An aspartate on a surface loop makes a distinctive landmark on our target, a DUF2167 domain-containing protein from Cardiobacterium. It lies beside a hydrophobic patch formed by a helix and neighboring strands, and our binder, a nanobody, reaches both. Every structure and binding outcome here comes from calculation, not experiment.

The target sequence is: MTDIATLTPPKGWKILNRTEQQTFIREHLGDTSDIIAIALPNGGDGSVFAQLSYSPVGYVDDNIPIDPTRVRQGISEDLDILNQESGLSGKDAVRWKTFAPAPKYDQASRCVEYGVELSVSGDPALNLYKMCLVRNGALILTLVGTPEDGLELSHWVITPQNDLRYERFDPKSDRRAEGNLINLLLMNRFI

The starting nanobody, numbered sequentially along its chain, is: QVQLVETGGGLVQAGGSLRLSCAASGSISSIWLLGWFRQAPGKEREFVATIIVKTGKTYYADSVKGRFTISRDNGKNMVYLQMHSLKPEDTAIYYCAAIRLHYGLFSDDNFYWGQGTQVTVSS

The predicted pose of the binder on its target:
Amino acid sequence: MTDIATLTPPKGWKILNRTEQQTFIREHLGDTSDIIAIALPNGGDGSVFAQLSYSPVGYVDDNIPIDPTRVRQGISEDLDILNQESGLSGKDAVRWKTFAPAPKYDQASRCVEYGVELSVSGDPALNLYKMCLVRNGALILTLVGTPEDGLELSHWVITPQNDLRYERFDPKSDRRAEGNLINLLLMNRFI
Amino acid sequence: QVQLVETGGGLVQAGGSLRLSCAASGSISSIWLLGWFRQAPGKEREFVATIIVKTGKTYYADSVKGRFTISRDNGKNMVYLQMHSLKPEDTAIYYCAAIRLHYGLFSDDNFYWGQGTQVTVSS
Repeated sequence: MTDIATLTPPKGWKILNRTEQQTFIREHLGDTSDIIAIALPNGGDGSVFAQLSYSPVGYVDDNIPIDPTRVRQGISEDLDILNQESGLSGKDAVRWKTFAPAPKYDQASRCVEYGVELSVSGDPALNLYKMCLVRNGALILTLVGTPEDGLELSHWVITPQNDLRYERFDPKSDRRAEGNLINLLLMNRFI
Repeated sequence: QVQLVETGGGLVQAGGSLRLSCAASGSISSIWLLGWFRQAPGKEREFVATIIVKTGKTYYADSVKGRFTISRDNGKNMVYLQMHSLKPEDTAIYYCAAIRLHYGLFSDDNFYWGQGTQVTVSS
């Protein structure tokens, strides 16, 4: 449990404790410091999981329109680099398939939900994202798996700490995020 | 955590053969590819050969096609690079690599590297 937010999983999942989380990060995710919660399905091997991260980029103004074409282009460019560096091309590479669904901002919740479906050497993969604006940045829930795993963002609850709520922004004491970051955050280009 | 240990490097005459081995250990369930890369002095690290873990399909840099063969041990996390018809320009440190896909897809953490093994091809 962190001072940032609580992640409430659906039945059949468990939230990792601090030691289990550190082990999972080292074994599956590499060196990342922005993760505040990880959940696994009971009995899973780590290939299907959920993570909650916090990007403390400052207050993000939500009046800038989301540009799904730019988000798709950015993700596709990063995949091209990965494929080139790995020596893969054609149908065996990692390739963009579609949004599942395209990102759309919900003013009431101040969250963007979206999904990215990929082909990984011919096998389907699916990441679902819920990015919620908060006082000093964004909380990002990522569900990792395949279309057959039945992942649904609506089964997960993100509860920001009360003082982190978007409405608590204080222009005298809080920093605004630089530039137009909403599309960059949706590309998973952490700043 | 994935650990990669290369063995089999050494000095060999041009036209000779050498076999590199790599033992992969740790959590490997998310590994997409295993492969070999090399770095000659003063040059950037370059792709040599990869194998898709789930299917066994292989890929090679044009410079090594027909001379090098990548393979895996069935049921073990061992990957091999059999090198034939070696040339002085094959001289490099050879690195075993494991490549995974992260949820983010765009991280420098996609690659895990071994310590490298020196291959020197004399004329």

That aspartate is the target's D92, met by I52, K57 and Y59 of the binder's CDR2. Binder W32, in CDR1, covers the patch at target L82, L88, V94 and V120, while CDR3 stretches from target H28 to E85. Substitutions are always in the binder, and the residues they touch belong to the target. Each variant is built on the best design so far, the reference.

We begin with S to G at position 27, S to P at 30 and T to P at 50. S27 rests on target E27; the others graze H28 and S86/L88, respectively. Predicted affinity falls sharply, and no reliable pose emerges. Glycine and proline may disturb the backbone.

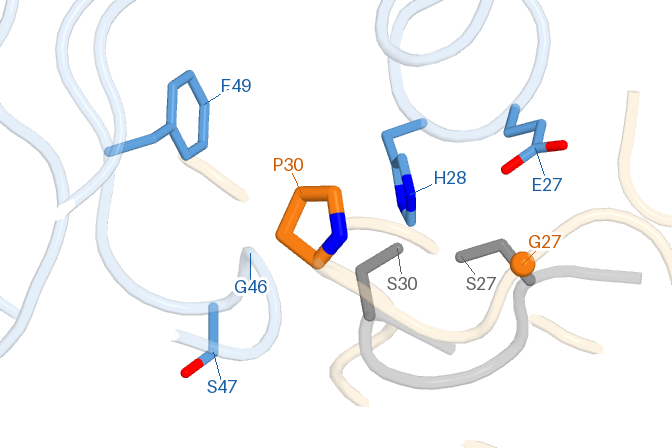
S to P at 30 and S to G at 27 near target E27 and H28, with old side chains gray, new ones orange and target residues blue. Throughout, dashed lines are the polar contacts of just the one model drawn; the discussion ignores those that don't recur across predictions.

Next come I to V at position 52, L to W at 101 and F to H at 111, which contact target D92, V94/V120 and L82/E85, respectively. This variant ranks lower, with no dependable placement. Tryptophan might crowd the patch, though it is not tested alone.

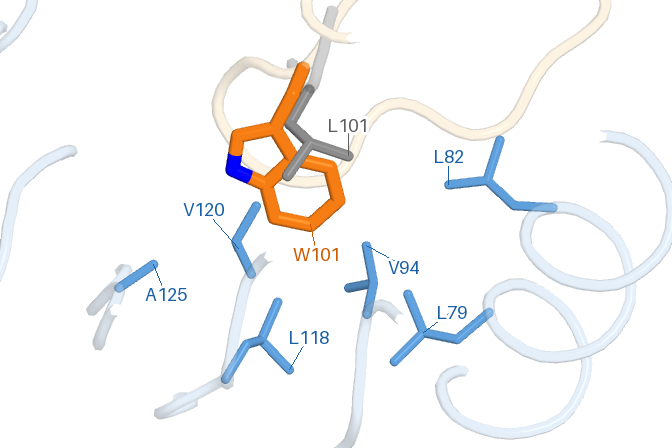
L to W at 101 among target L82, V94 and V120.

Now take S to D at position 27, S to L at 30 and Y to L at 59. The serines adjoin target E27 and H28; the tyrosine touches L88 and hydrogen-bonds to D92. The calculation strongly disfavors this, leaving the pose uncertain. Leucine cannot make that hydrogen bond, which may contribute.

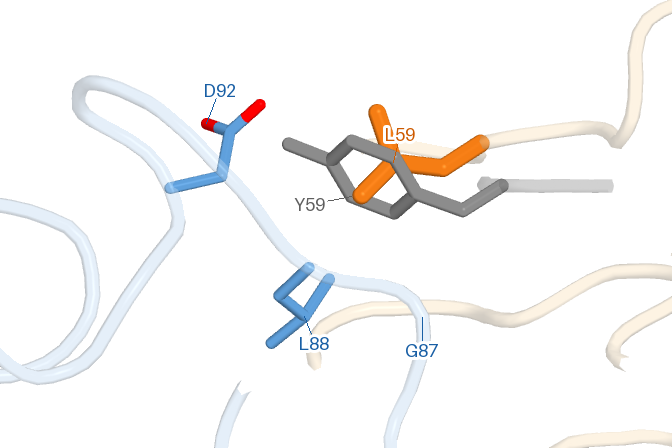
Y to L at 59 beside target L88 and D92.

We try I to N at position 52, I to F at 99, Y to V at 103 and G to A at 104. I52 meets target D92, Y103 meets N127 and V144, and I99 and G104 only brush L82/S86 and N188. Predicted affinity decreases greatly. Without a trustworthy pose, the cause stays open.

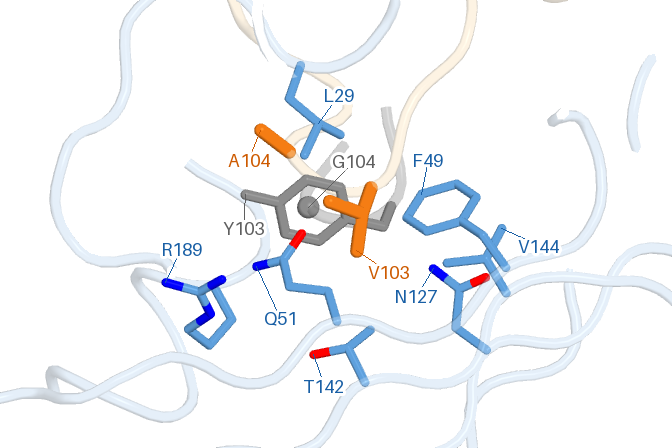
Y to V at 103 and G to A at 104 near target N127 and V144.

Consider S to Y at position 27, K to H at 54, K to L at 57 and I to S at 99. S27 touches target E27, K57 forms a salt bridge with D92, and K54 and I99 skim D123 and L82/S86. The variant ranks far lower and finds no clear pose. Removing lysines beside aspartates plausibly hurts.

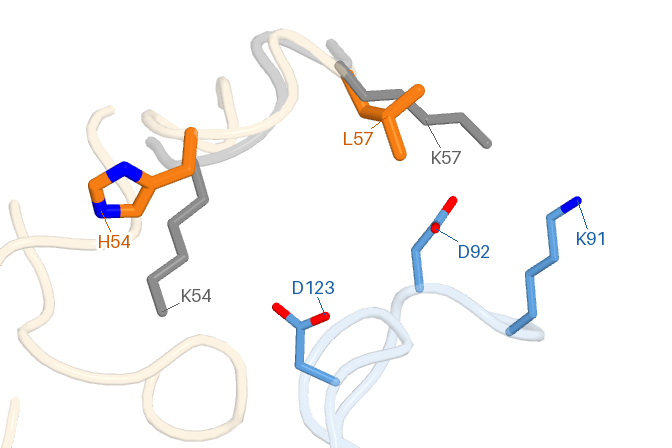
K to L at 57 and K to H at 54, overlaid on the reference pose near target D92 and D123.

Within CDR1, we make S to Q at position 27, S to Q at 29 and L to V at 33. These touch target E27, H28/D45 (lightly) and L88. Predicted affinity falls steeply, with no reliable contacts to explain why.

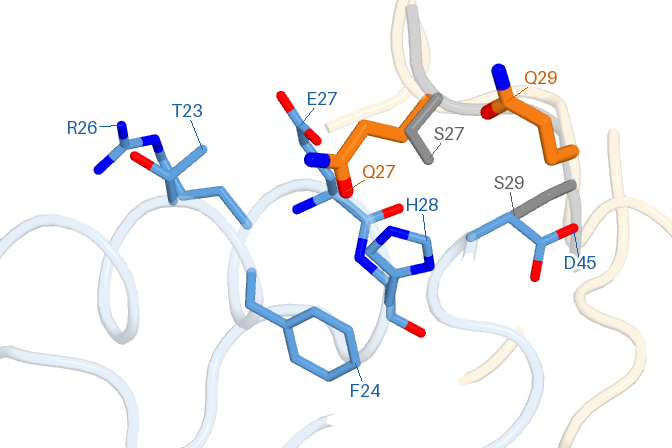
S to Q at 27 and 29, overlaid on the reference pose near target E27, H28 and D45.

Another variant combines S to F at position 27, L to M at 101 and Y to L at 103, replacing partners of target E27, V94/V120 and N127/V144. It ranks much lower. The pose is unresolved, so no substitution can be singled out.

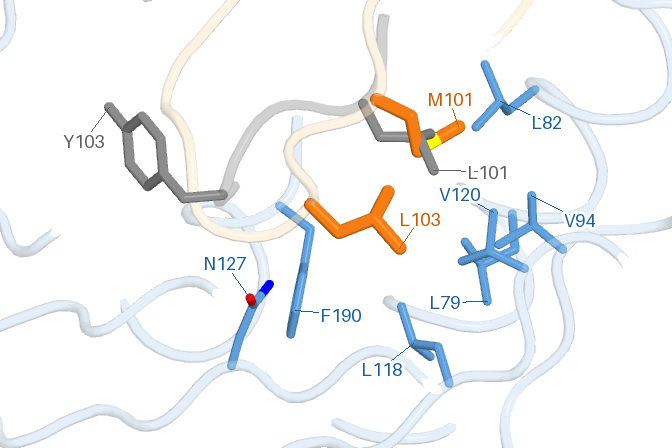
Y to L at 103 and L to M at 101 near target V94, V120 and N127.

Now we make S to D at position 30, L to F at 105, F to Y at 106 and D to N at 109. S30 and L105 graze target H28 and N127, F106 rests on D78, and D109 touches G30 and bonds to the D31 backbone. Predicted affinity rises, and this becomes the reference.

Binder F105 now nestles among target I75, L79, V116, L118, Y129 and N188. Y106 lies along the helix at D78, I81 and L82 and hydrogen-bonds to E85, while D30 bonds to H28. N109 makes only faint contact, and Y103 leaves V144. Filling a hydrophobic pocket and adding polar bonds likely help, though the credit is shared.

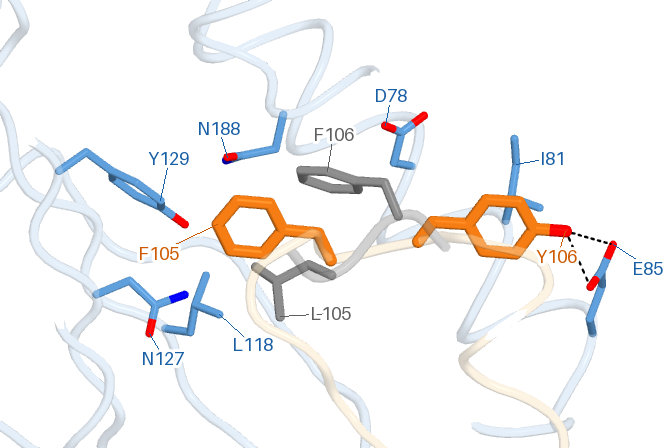
L to F at 105 and F to Y at 106 near target D78, E85, L118 and Y129.

From there we try S to N at position 29, Y to D at 59, Y to E at 103 and Y to R at 106. S29 skims target D45, and the tyrosines engage L88/D92, Q51/Y129 and the helix around E85. Predicted affinity decreases sharply, and the placement is unreliable. Charges replacing rings may cost packing, and D59 could repel target D92.

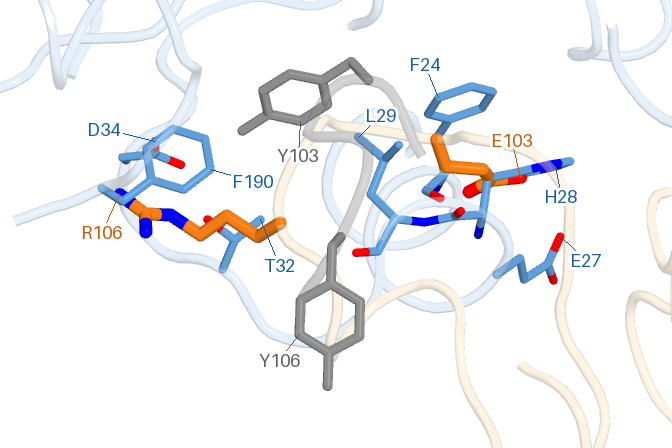
Y to R at 106 and Y to E at 103, overlaid on the reference pose, with target E27, H28 and L29 drawn.

Next are L to V at position 33, Y to T at 103 and Y to Q at 112. L33 touches target L88, Y103 meets Q51 and the Y129 backbone region, and Y112 bonds to the G30 backbone. The calculation strongly favors this variant, our new reference.

Binder T103 fits against target Q51 and T142, and its backbone bonds to N188. V33 and Q112 make only slight contact, but binder S29, D30 and W32 gain contacts with target D45, S47 and A93. A small polar side chain may suit the polar strand residues and let the loops settle. V33 also appeared in a losing variant, so context matters.

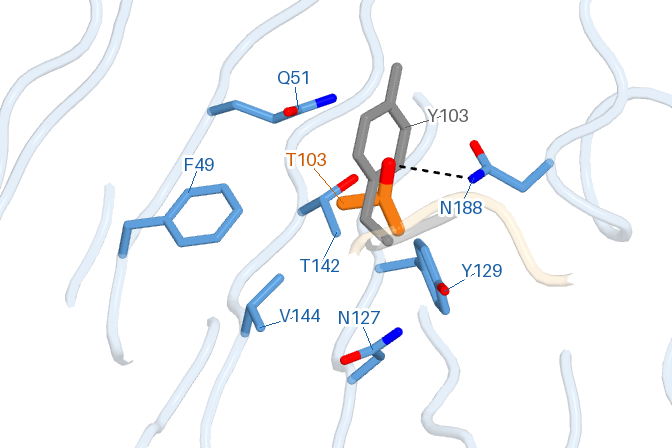
Y to T at 103 near target Q51, T142 and N188.

We then make D to Y at position 30, V to A at 33 and F to Y at 105. D30 bonds to target H28, V33 brushes L88, and F105 fills the pocket. Predicted affinity falls a long way. Y105 bonds to target Y129 but loses L79, V116 and M187, suggesting that a hydroxyl suits this greasy space poorly. A33 loses touch, and Y30 bonds to the D45 and G46 backbone instead of H28.

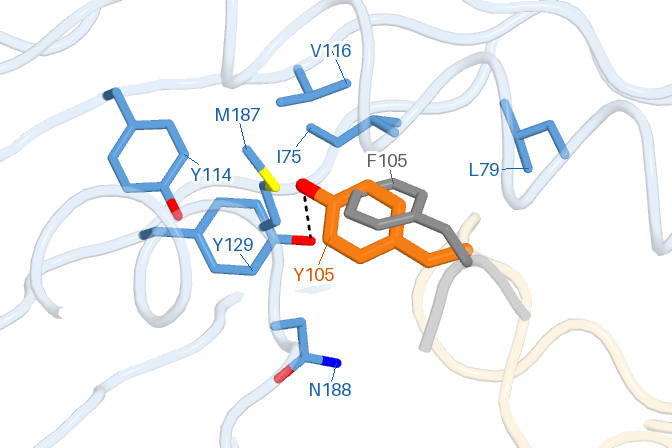
F to Y at 105 among target L79, V116, Y129 and M187.

Take T to V at position 50, R to T at 100 and L to I at 101. T50 and R100 bond to the target backbone at S86 and E27, and L101 covers L82, V94 and V120. The result ranks far lower. V50 lacks the bonding hydroxyl, T100 has no lasting contact, and I101 misses V120. These losses probably outweigh new backbone bonds from binder Q1 and S27.

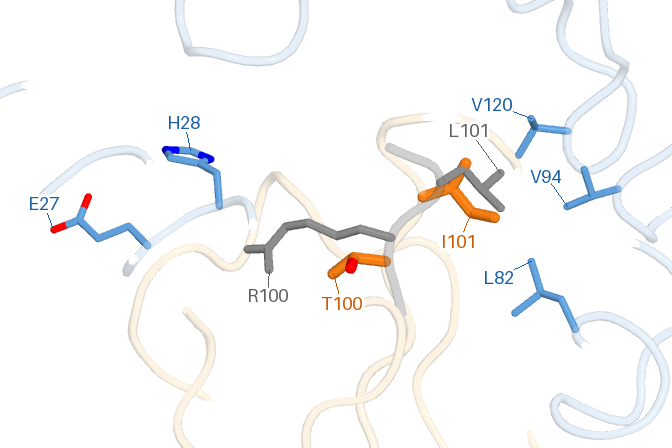
L to I at 101 and R to T at 100 near target E27, H28 and V120.

Now come Y to M at position 59, R to Y at 100 and L to E at 101, replacing partners of target L88/D92, E27/H28 and the hydrophobic patch. This is heavily disfavored by the calculation, with no convincing pose. Burying a glutamate in that patch would likely be costly.

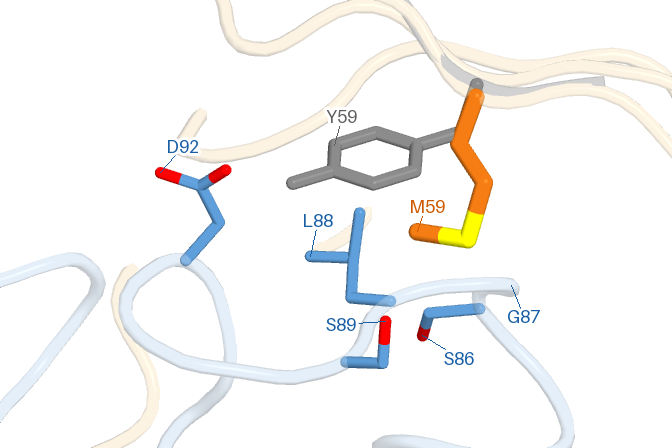
Y to M at 59, overlaid on the reference pose beside target L88 and D92.

We try D to P at position 30, Y to T at 59 and N back to D at 109. D30 meets target H28 and S47, Y59 meets L88 and D92, and N109 grazes L29 through D31. Predicted affinity decreases markedly. The binder shifts, P30 loses the H28 bond, D109 has no stable partner, and binder W32 leaves target L82. T59 still bonds to D92 but misses L88, hinting that the ring matters as well as the hydroxyl.

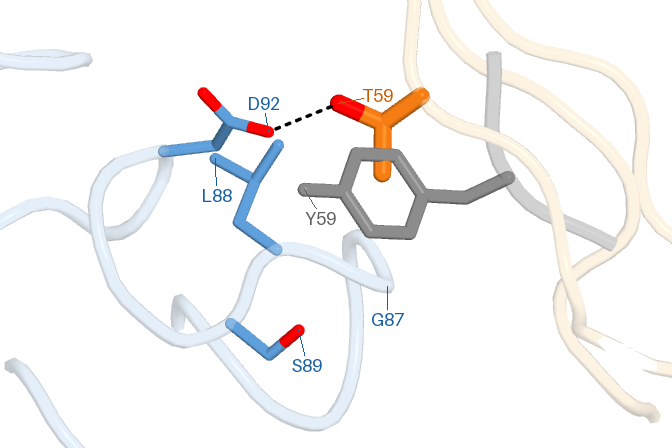
Y to T at 59 near target L88 and D92.

Consider V to D at position 33, L to M at 101, H to L at 102 and F to Y at 111. V33 skims target L88, L101 and F111 share L82, and H102 engages H28, L29 and N127. The variant ranks much lower, without a settled pose. Charge beside L88 or a lost histidine bond could be responsible.

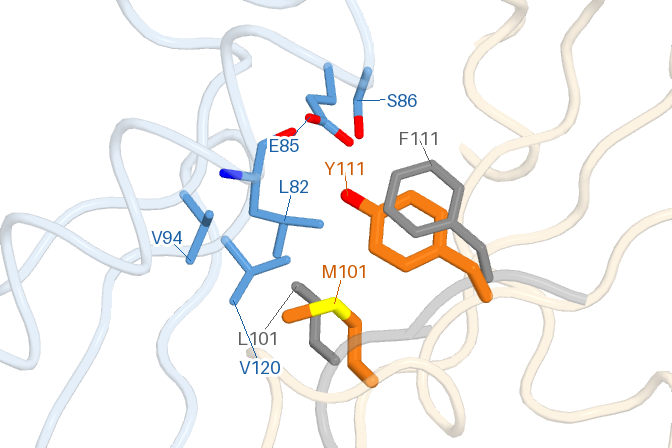
F to Y at 111 and L to M at 101, overlaid on the reference pose near target L82, E85 and V120.

Then we make S to P at position 27, S to R at 29, D to H at 30 and I to H at 99. S27 and D30 meet target H28, S29 bonds to D45, and I99 touches S86. Predicted affinity falls severely, and the pose is doubtful. CDR1's short polar side chains may be hard to replace.

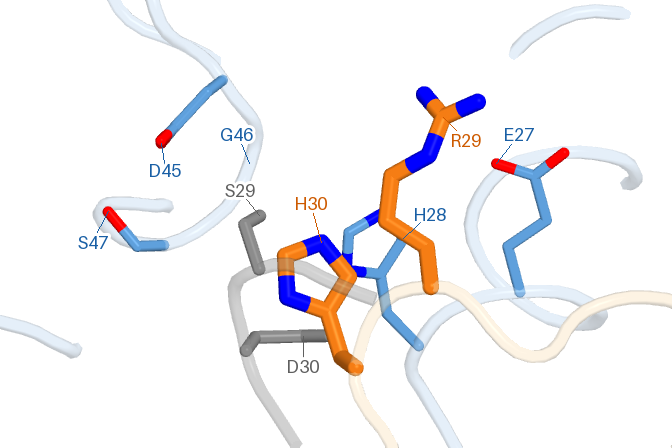
D to H at 30 and S to R at 29 near target H28 and D45.

We turn to K to Q at position 57, Y to H at 59 and N to D at 110. K57 and Y59 hold target D92, and N110 lies on L82. The calculation strongly disfavors this and offers no reliable pose. Losing the salt bridge while placing charge against a leucine is a plausible explanation.

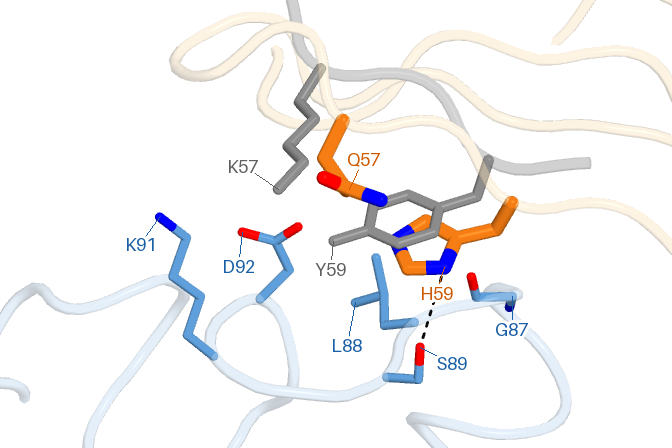
Y to H at 59 and K to Q at 57 near target L88 and D92.

The best design overall therefore carries D30, V33, T103, F105, Y106, N109 and Q112. It ranks far above the start, and its predicted interface is moderately confident.

Its sequence is: QVQLVETGGGLVQAGGSLRLSCAASGSISDIWVLGWFRQAPGKEREFVATIIVKTGKTYYADSVKGRFTISRDNGKNMVYLQMHSLKPEDTAIYYCAAIRLHTGFYSDNNFQWGQGTQVTVSS

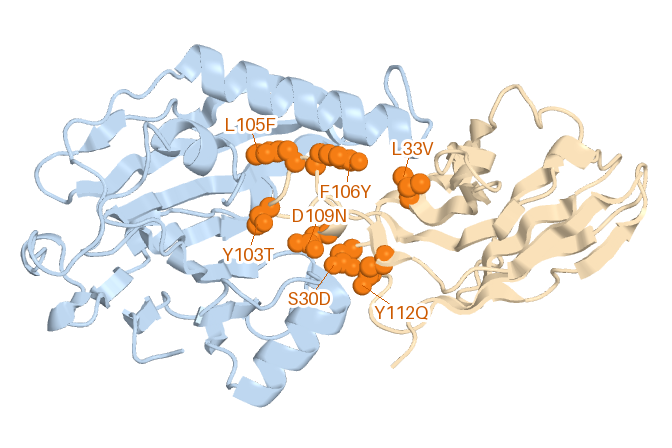
The final complex, with the target pale blue, the binder pale orange and side chains that differ from the start as orange spheres.

So what does this target want? Since substitutions always came in groups, each preference is an inference. The predictions favor a hydrophobic center: binder W32 and L101 over target L82, V94 and V120, F111 against the helix, and F105 in the pocket by L79 and V116. They favor a small polar T103 near target Q51 and T142, and tyrosines at 59 and 106 that both pack and hydrogen-bond, to target D92 and E85.

Around the rim, they favor binder K54 and K57 facing target D123 and D92, short polar S29 and D30 facing D45 and H28, and T50, R100 and H102 bonding to the target backbone. They disfavor variants that put charge or an extra hydroxyl into the hydrophobic center, introduce prolines into CDR1, or strip away the partners of target D92.